# Side-chain substitutions in a nanobody directed at a SocA-like Panacea domain

The target is an antitoxin SocA-like Panacea domain-containing protein from Gammaproteobacteria: MLCNKCGCPVMYDALDVAYKILQLAKSKGIALSNLQLQKLVYISHGYMLGWKSKELVKDDIQAWKYGPVIHSIYNQFKEHGANKIPTDGIDNISIGVDFTEDELTCMNGVLDLYAKRTPESLITITHQENTPWDEIWNKQNGKASYFSKIPNHIIQNHYRKVVTDPSSVSGL

The starting binder is a nanobody (VHH): QLQLVESGGGLVQAGGSLRLSCTASGSVYEMGWFRQGPGKEREFVAYIDWSGGETYYADSVKGRFTISRDNAKNTLYLQMNSLKSEDTAVYYCAADYRGSYLLDVWGKGTRVTVSS

Computed backbone of the complex, before any changes:
């Protein structure tokens, strides 16, 4: 996928995607915790890779004990612990990028499908056998590093199946 | 405000042993040890679940280091044996405090120096 102005690929800072997801969630009346936000940004990235071969975020995605985590998002919102992230004033945050129509469609679709799942449910679906997290954490012994990167090619290979043959996969 | 306070760091000869402690000011879920060596990024050392039944270790310390916890004292331990110069680092304790499923609180660290 080419960028919208210069003909080159555009990958976003994960925080820009996270703030956009928070804005979209607020418009749908949905409050998110840090853990939920982590999973929704990861899932959006995965769907863009599977659907459009587009790396949505430029940040590394790491395999932690309870699933995929993006460090910049974790660090920004960790003060809230397990609580929902406050969104007072979220619409006033200037996100310095323009998302494409495909990217907005993806983020809204991910919210519609997954935003109301509990943190535990989101952990469970990312932990299923043969998911990108499972490959890194369990099969490649990523737990010995804790912060092991989940490479985009592993995420993309899995999410192509998610998009084209969802009955063939048990998780995300 | 939960606090994590590490102690037990110091200077030790290669081949020696050292025991680190981390005391939490309240109850915590999962805990772990991390370290940052000179000029290096912070790296994982060891992890223990809330019950003490499940532990993980970095490959570089497996067999030499033992993580444990005493929940009655809100204290995490790291027994470090057969120390090498490569183990020289500031050691940090981290915990999941509020059930966030993330390591959301960190200590300020304790320095370990292993001399040849």
């Amino acid at each position: 996928m080419l960028c919208n102005k210069c003909g080159c690929p555009v990958m976003y800072d994960a925080l820009d995607v996270a703030y956009k997801i928070l804005q979209l969630a607020k418009s749908k009346g949905i409050a998110l915790s840090n853990l939920q936000l982590q999973k929704l940004v990861y899932i959006s990235h995965g769907y863009m890779l599977g659907w459009k071969s587009k790396e949505l975020v430029k940040d590394d995605i790491q395999a932690w004990k309870y699933g995929p985590v993006i460090h910049s998002i974790y660090n920004q919102f960790k003060e809230h612990g397990a609580n929902k992230i406050p969104t007072d004033g979220i619409d006033n945050i200037s996100i310095g990028v323009d998302f494409t129509e495909d990217e907005l469609t993806c983020m809204n679709g991910v919210l519609d499908l997954y935003a109301k799942r509990t943190p535990e449910s989101l952990i469970t679906i990312t932990h299923q056998e043969n998911t990108p997290w499972d490959e890194i954490w369990n099969k490649q012994n990523g737990k010995a590093s804790y912060f092991s990167k989940i490479p985009n090619h592993i995420i993309q290979n899995h999410y192509r199946k998610v998009v084209t043959d969802p009955s063939s996969v048990s998780g995300l | 405000q939960l606090q994590l306070v590490e102690s037990g760091g110091g200077l030790v000869q290669a081949g020696g042993s050292l025991r680190l402690s981390c005391t939490a000011s309240g109850s915590v879920y999962e805990m772990g040890w991390f370290r940052q060596g000179p000029g290096k990024e912070r790296e994982f050392v060891a992890y223990i679940d809330w019950s003490g039944g499940e532990t993980y270790y970095a490959d570089s310390v497996k067999g030499r280091f033992t993580i444990s916890r005493d929940n009655a004292k809100n204290t995490l331990y790291l027994q470090m044996n057969s120390l090498k110069s490569e183990d020289t680092a500031v050691y940090y304790c981290a915990a999941d405090y509020r059930g966030s499923y993330l390591l959301d609180v960190w200590g300020k660290g304790t320095r370990v120096t292993v001399s040849s």

The site combines helical target residues, including L35, Y74, P119, E120, I123, W137 and K143, with loops carrying W64, K65, Y66, G81, A82, Y146 and F147. Numbering runs sequentially along each chain and follows no antibody scheme. All structures and outcomes here are predictions from a structural model, plausible but untested by experiment. Each candidate carries one binder substitution and is compared with the baseline, the best design up to that point.

## Y56F

Binder Y56 hydrogen-bonds to target K65 and rests against K143. Replacing it with phenylalanine is expected to help. F56 lies against target K65, W137, K143 and Y146, and binder R98 gains contact with target G81. Without its hydroxyl, the ring probably settles better among aromatic rings and lysine methylenes. Y56F enters the baseline.

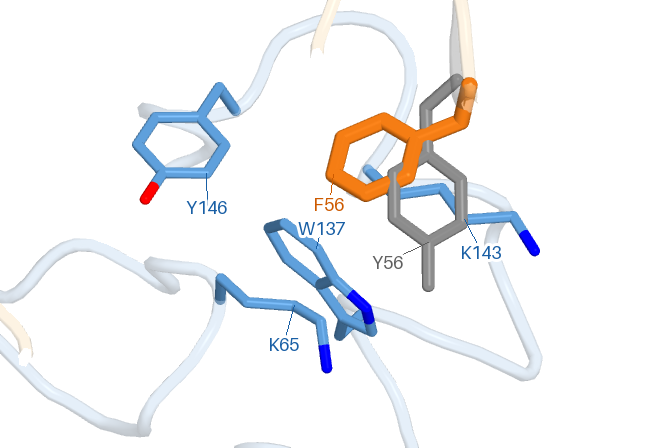
Y56F with target K65, W137, K143 and Y146, showing the old side chain in gray, the new in orange and target residues in blue. Only one of the repeated predictions is pictured each time, with dashes for its possible hydrogen bonds; the description keeps to bonds found in a majority of the models.

## L103Y

Tyrosine replaces binder L103, which touches target Y146 and hydrogen-bonds through its backbone to Y74. Predicted affinity decreases sharply. The model cannot place this candidate reliably, so crowding by the larger ring is only a conjecture. Leucine stays.

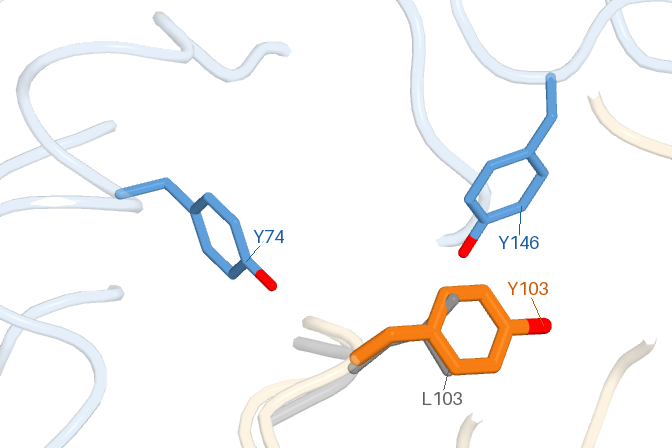
L103Y laid onto the baseline pose, with target Y74 and Y146.

## G99L

Binder G99, which only grazes target A82, becomes leucine. Predicted binding is essentially unchanged. L99 makes the same marginal contact, while binder R98 loses target G81. The added hydrocarbon apparently finds little to lie against, and the substitution is not kept.

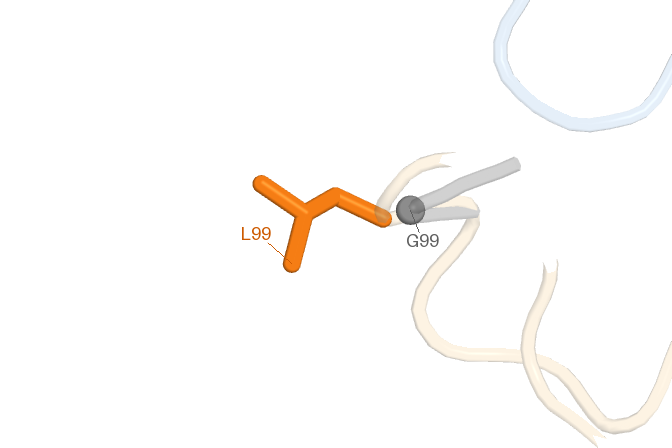
G99L, with no target residue near enough to be drawn.

## G99R

The same glycine, at the fringe of target A82, now becomes arginine. This candidate is favored by the calculation. R99 only brushes target Y66 and A82, and binder R98 again loses target G81, so direct contacts explain little. The positive charge or a long polar side chain may be what helps. G99R joins Y56F in the baseline.

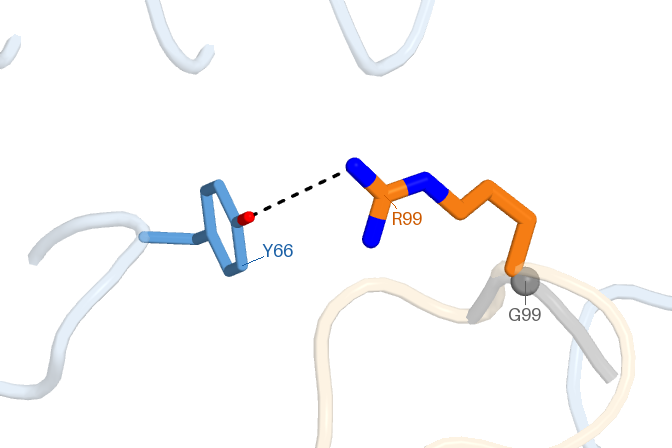
G99R beside target Y66.

## E30L

Binder E30 lies against target Y66 and hydrogen-bonds to it. Leucine in its place is predicted to diminish binding. L30 touches target K65 and Y66 but cannot make the hydrogen bond, a likely cause of the decline. Elsewhere, binder F56 loses target W137 and Y146, while binder Y47 gains target W137 and binder L102 gains target Q38.

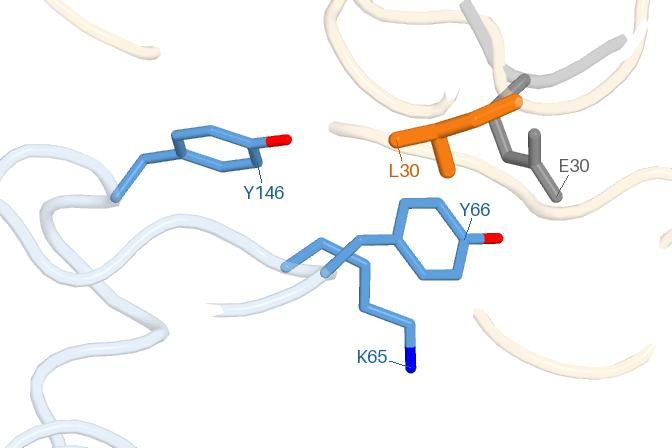
E30L with target K65, Y66 and Y146.

## F56Y

This candidate restores tyrosine at binder F56, which in the current baseline contacts target W137, K143 and Y146. Predicted binding is reduced. Y56 keeps the first two contacts but loses target Y146. Both directions of the exchange thus suggest that this patch prefers a ring without a hydroxyl, and F56 is retained.

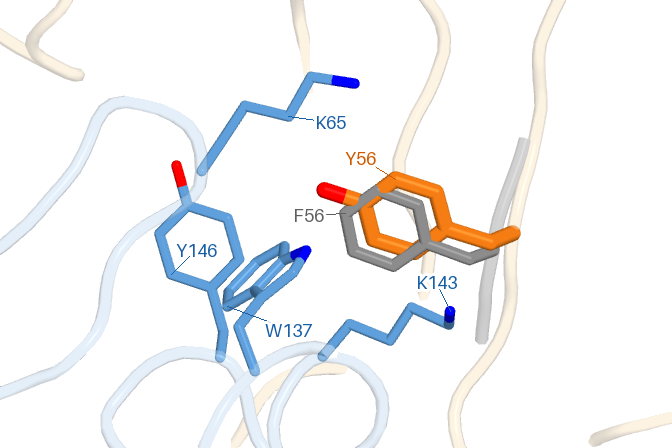
F56Y among target K65, W137, K143 and Y146.

## S100M

Methionine replaces binder S100, which sits against target G81 and A82. The calculation strongly disfavors the change. M100 touches the same residues, so the contacts do not account for the loss. One possibility is that a close approach to the target backbone leaves little room for a long side chain.

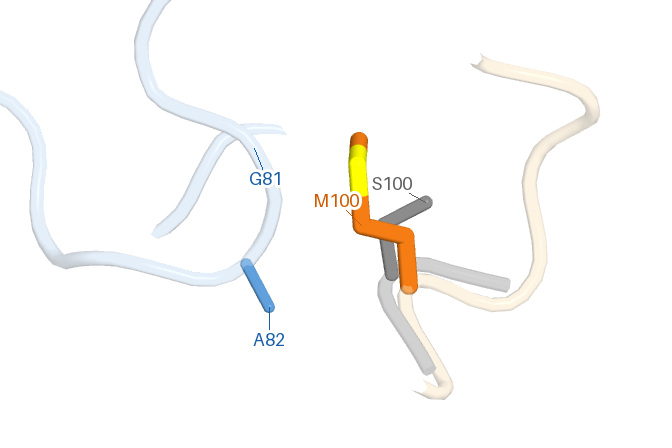
S100M next to target G81 and A82.

## E54A

Binder E54 forms a salt bridge with target K65. Shortening it to alanine is expected to hurt considerably. A54 has no persistent contact with the target. Binder E30 now pairs with target K65, but this replacement salt bridge apparently cannot make up for the original.

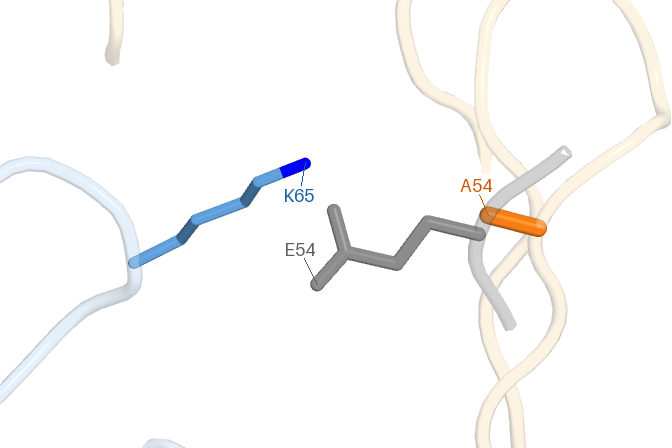
E54A with target K65.

## E54W

Tryptophan puts a large aromatic ring in place of binder E54, the charged partner of target K65. Predicted affinity decreases steeply. W54 does lie against the lysine, while binder F44 loses contact with target S145. Covering the lysine seems a poor substitute for balancing its charge.

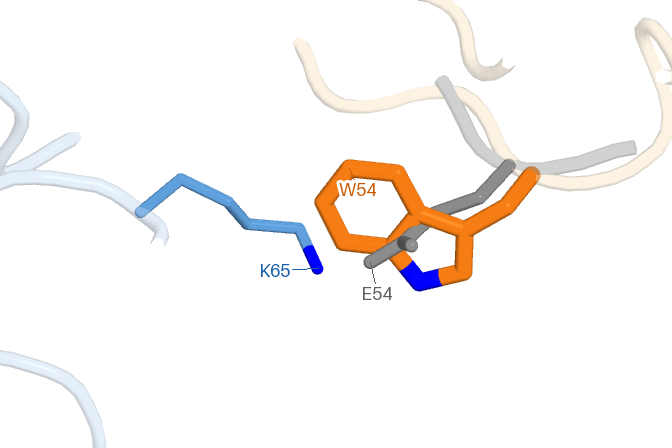
E54W with target K65.

## R99I

Binder R99, in glancing contact with target Y66 and A82, becomes isoleucine. Predicted binding is greatly reduced. I99 only skims target A82, and binder F56 gains target K65, shifts too small to explain the result. Loss of the charge may contribute. Since leucine performs about as well as glycine, isoleucine's branching next to the backbone may impose a further cost on the loop.

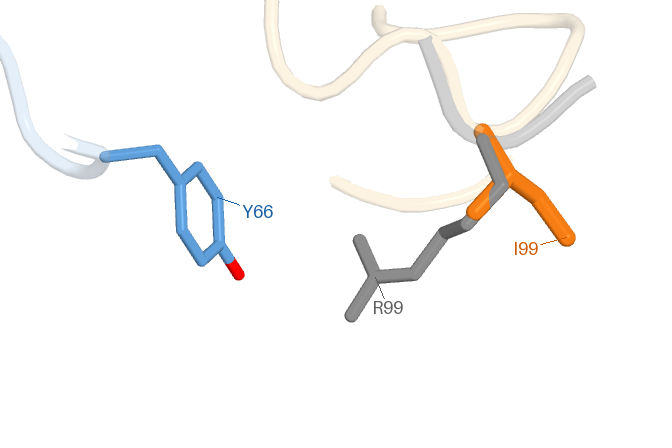
R99I beside target Y66.

## E54F

Here phenylalanine replaces binder E54, which is paired with target K65 in the baseline. The substitution is predicted to diminish binding severely. F54 scarcely reaches the lysine; binder F44 trades target A144 for F147, and binder F56 picks up target A144. Small and large neutral residues alike fare badly, which points to the carboxylate as the important feature.

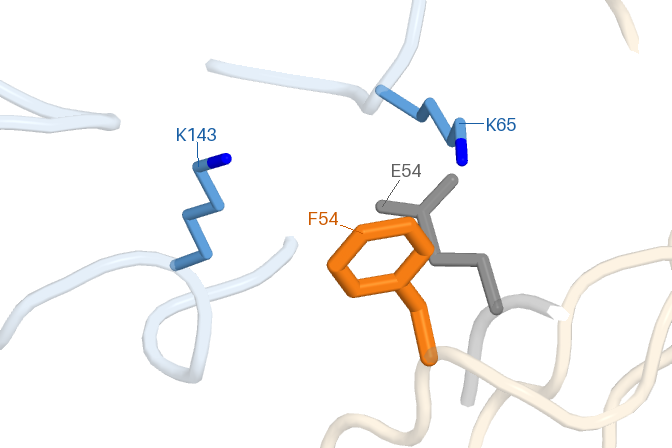
E54F with target K65 and K143.

## L103F

Binder L103, with its contact to target Y146 and backbone hydrogen bond to Y74, becomes phenylalanine. This candidate is heavily disfavored by the calculation. F103 preserves both interactions, but binder F56 loses target Y146 and gains K65. The rigid ring may disturb how the binder fits around target Y146.

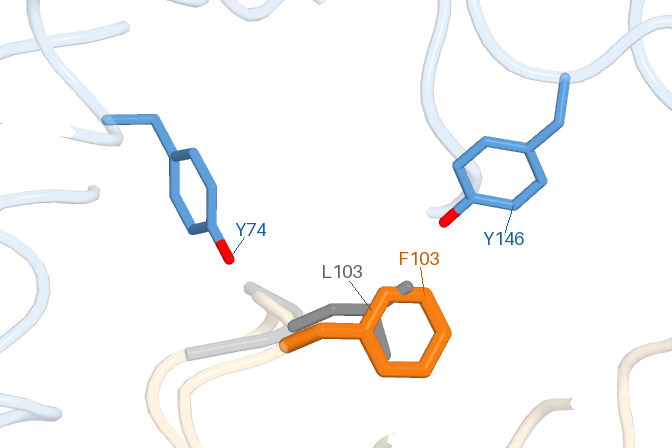
L103F with target Y74 and Y146.

## Y101M

Binder Y101 nestles among target L35, Y66, P119, E120 and I123 and hydrogen-bonds to E120. With methionine in its place, predicted affinity decreases greatly. No dependable bound arrangement emerges, so new contacts cannot be assigned. Methionine lacks both the broad ring and the hydroxyl, which presumably anchor tyrosine in this pocket.

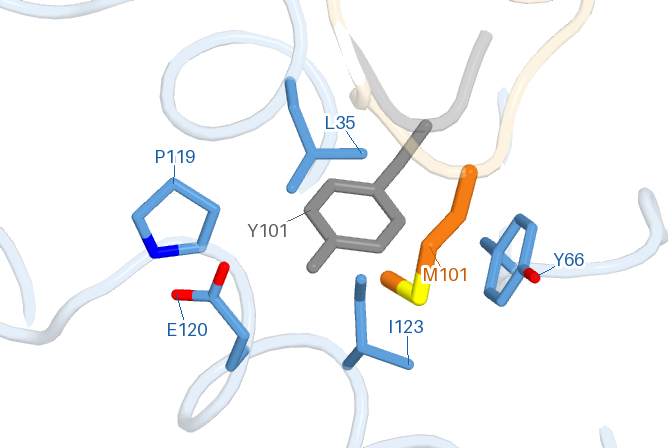
Y101M laid onto the baseline pose, with target L35, Y66, P119, E120 and I123.

## R99K

Lysine replaces binder R99, which lightly touches target Y66 and A82. Predicted binding stays about the same. K99 retains only a faint contact with target A82. The result suggests that a long, positively charged side chain matters more than arginine's particular head group. The baseline keeps R99.

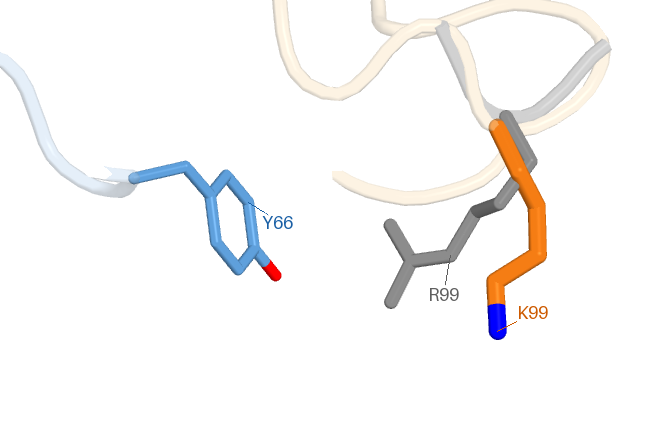
R99K beside target Y66.

## Y101R

Arginine takes the place of binder Y101, which contacts target L35, Y66, P119 and I123 as well as its hydrogen-bond partner E120. The change is expected to hurt badly. R101 holds on to target L35 and Y66 alone and forms no salt bridge with E120. An opposite charge seems insufficient without the shape to fill the pocket.

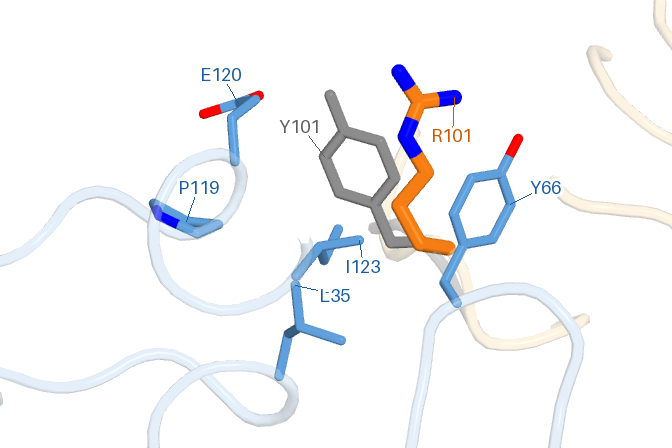
Y101R among target L35, Y66, P119, E120 and I123.

## E30D

Binder E30, which touches and hydrogen-bonds to target Y66, is shortened by one methylene to aspartate. Predicted affinity increases. D30 maintains both interactions, and binder F56 gains contact with target K65. Unlike leucine, aspartate preserves the carboxylate, and its shorter chain may hold that group in position with less flexibility to lose. E30D is carried forward with Y56F and G99R.

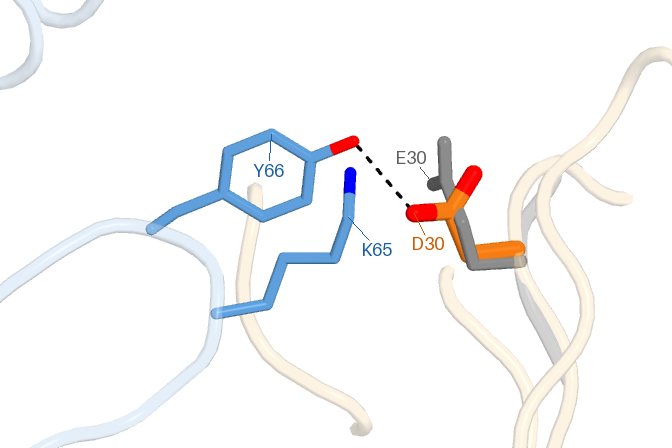
E30D with target K65 and Y66.

## L103Y alongside D30 and R99

Binder L103 still contacts target Y146 and bonds through its backbone to Y74, and tyrosine is now tested on the updated baseline. Predicted binding is reduced. Y103 keeps both interactions and binder D104 gains target G81, but binder F34 and Y47 lose target Y146, and binder F56 loses target K65. As with phenylalanine, the ring appears to fit at its neighbors' expense.

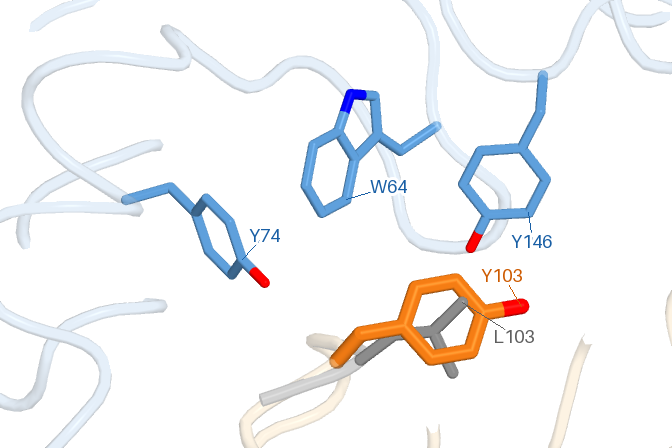
L103Y with target W64, Y74 and Y146.

## D104R

Binder D104 makes only marginal contact with target Y74, K78 and G81. Reversing its charge with arginine is predicted to diminish binding drastically. The model finds no trustworthy placement for this candidate. Repulsion from target K78 or a change in the binder loop's shape could be responsible, but neither is established.

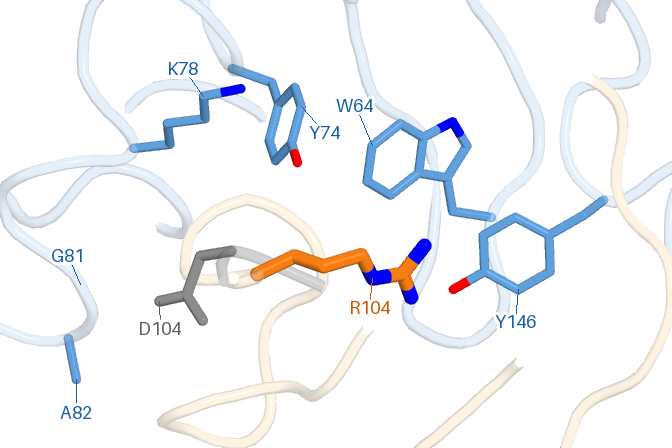
D104R laid onto the baseline pose, with target W64, Y74, K78, G81, A82 and Y146.

## E30D, Y56F and G99R together

The best design of the series carries these three substitutions: QLQLVESGGGLVQAGGSLRLSCTASGSVYDMGWFRQGPGKEREFVAYIDWSGGETFYADSVKGRFTISRDNAKNTLYLQMNSLKSEDTAVYYCAADYRRSYLLDVWGKGTRVTVSS

Its predicted binding is greatly improved over the start, and its interface is modelled with confidence. In this complex, binder R99 and D30 both hydrogen-bond to target Y66.

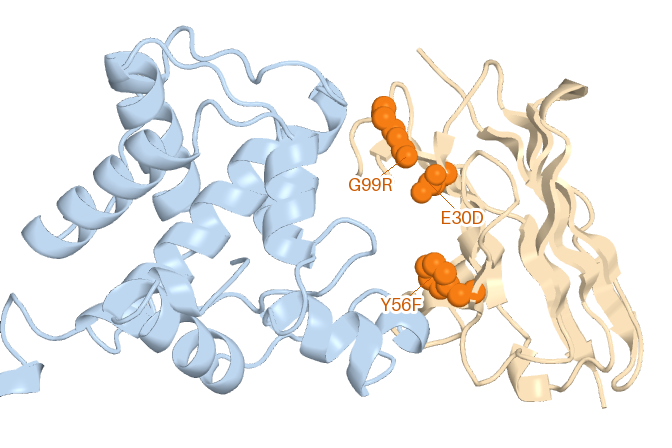
The whole final complex, with the target in pale blue, the binder in pale orange and the side chains that differ from the start as orange spheres.

## What the target wants from a binder

The predictions favor tyrosine at binder position 101, filling the pocket around target L35, Y66, P119 and I123 while bonding to E120, and glutamate at binder position 54, opposite target K65. They prefer phenylalanine to tyrosine at binder position 56, against target W137, K143 and Y146. Near target Y66, they favor aspartate at binder position 30 and a long cationic residue, arginine or lysine, at 99.

Binder S100, L103 and D104 are preferred to every replacement tried. Binder F34, F44 and Y47 surround target Y146, binder L102 lies among target N34, L35, W64 and Y74, and binder W106 hydrogen-bonds to target Y74, although no candidate tests these positions.

The calculations argue against removing the binder's carboxylates at 30 and 54, exchanging the ring at 101 for a flexible chain, or introducing isoleucine at 99, methionine at 100, an aromatic ring at 103 or arginine at 104. Overall, they favor matched charges and well-fitted side chains over added hydrophobic bulk.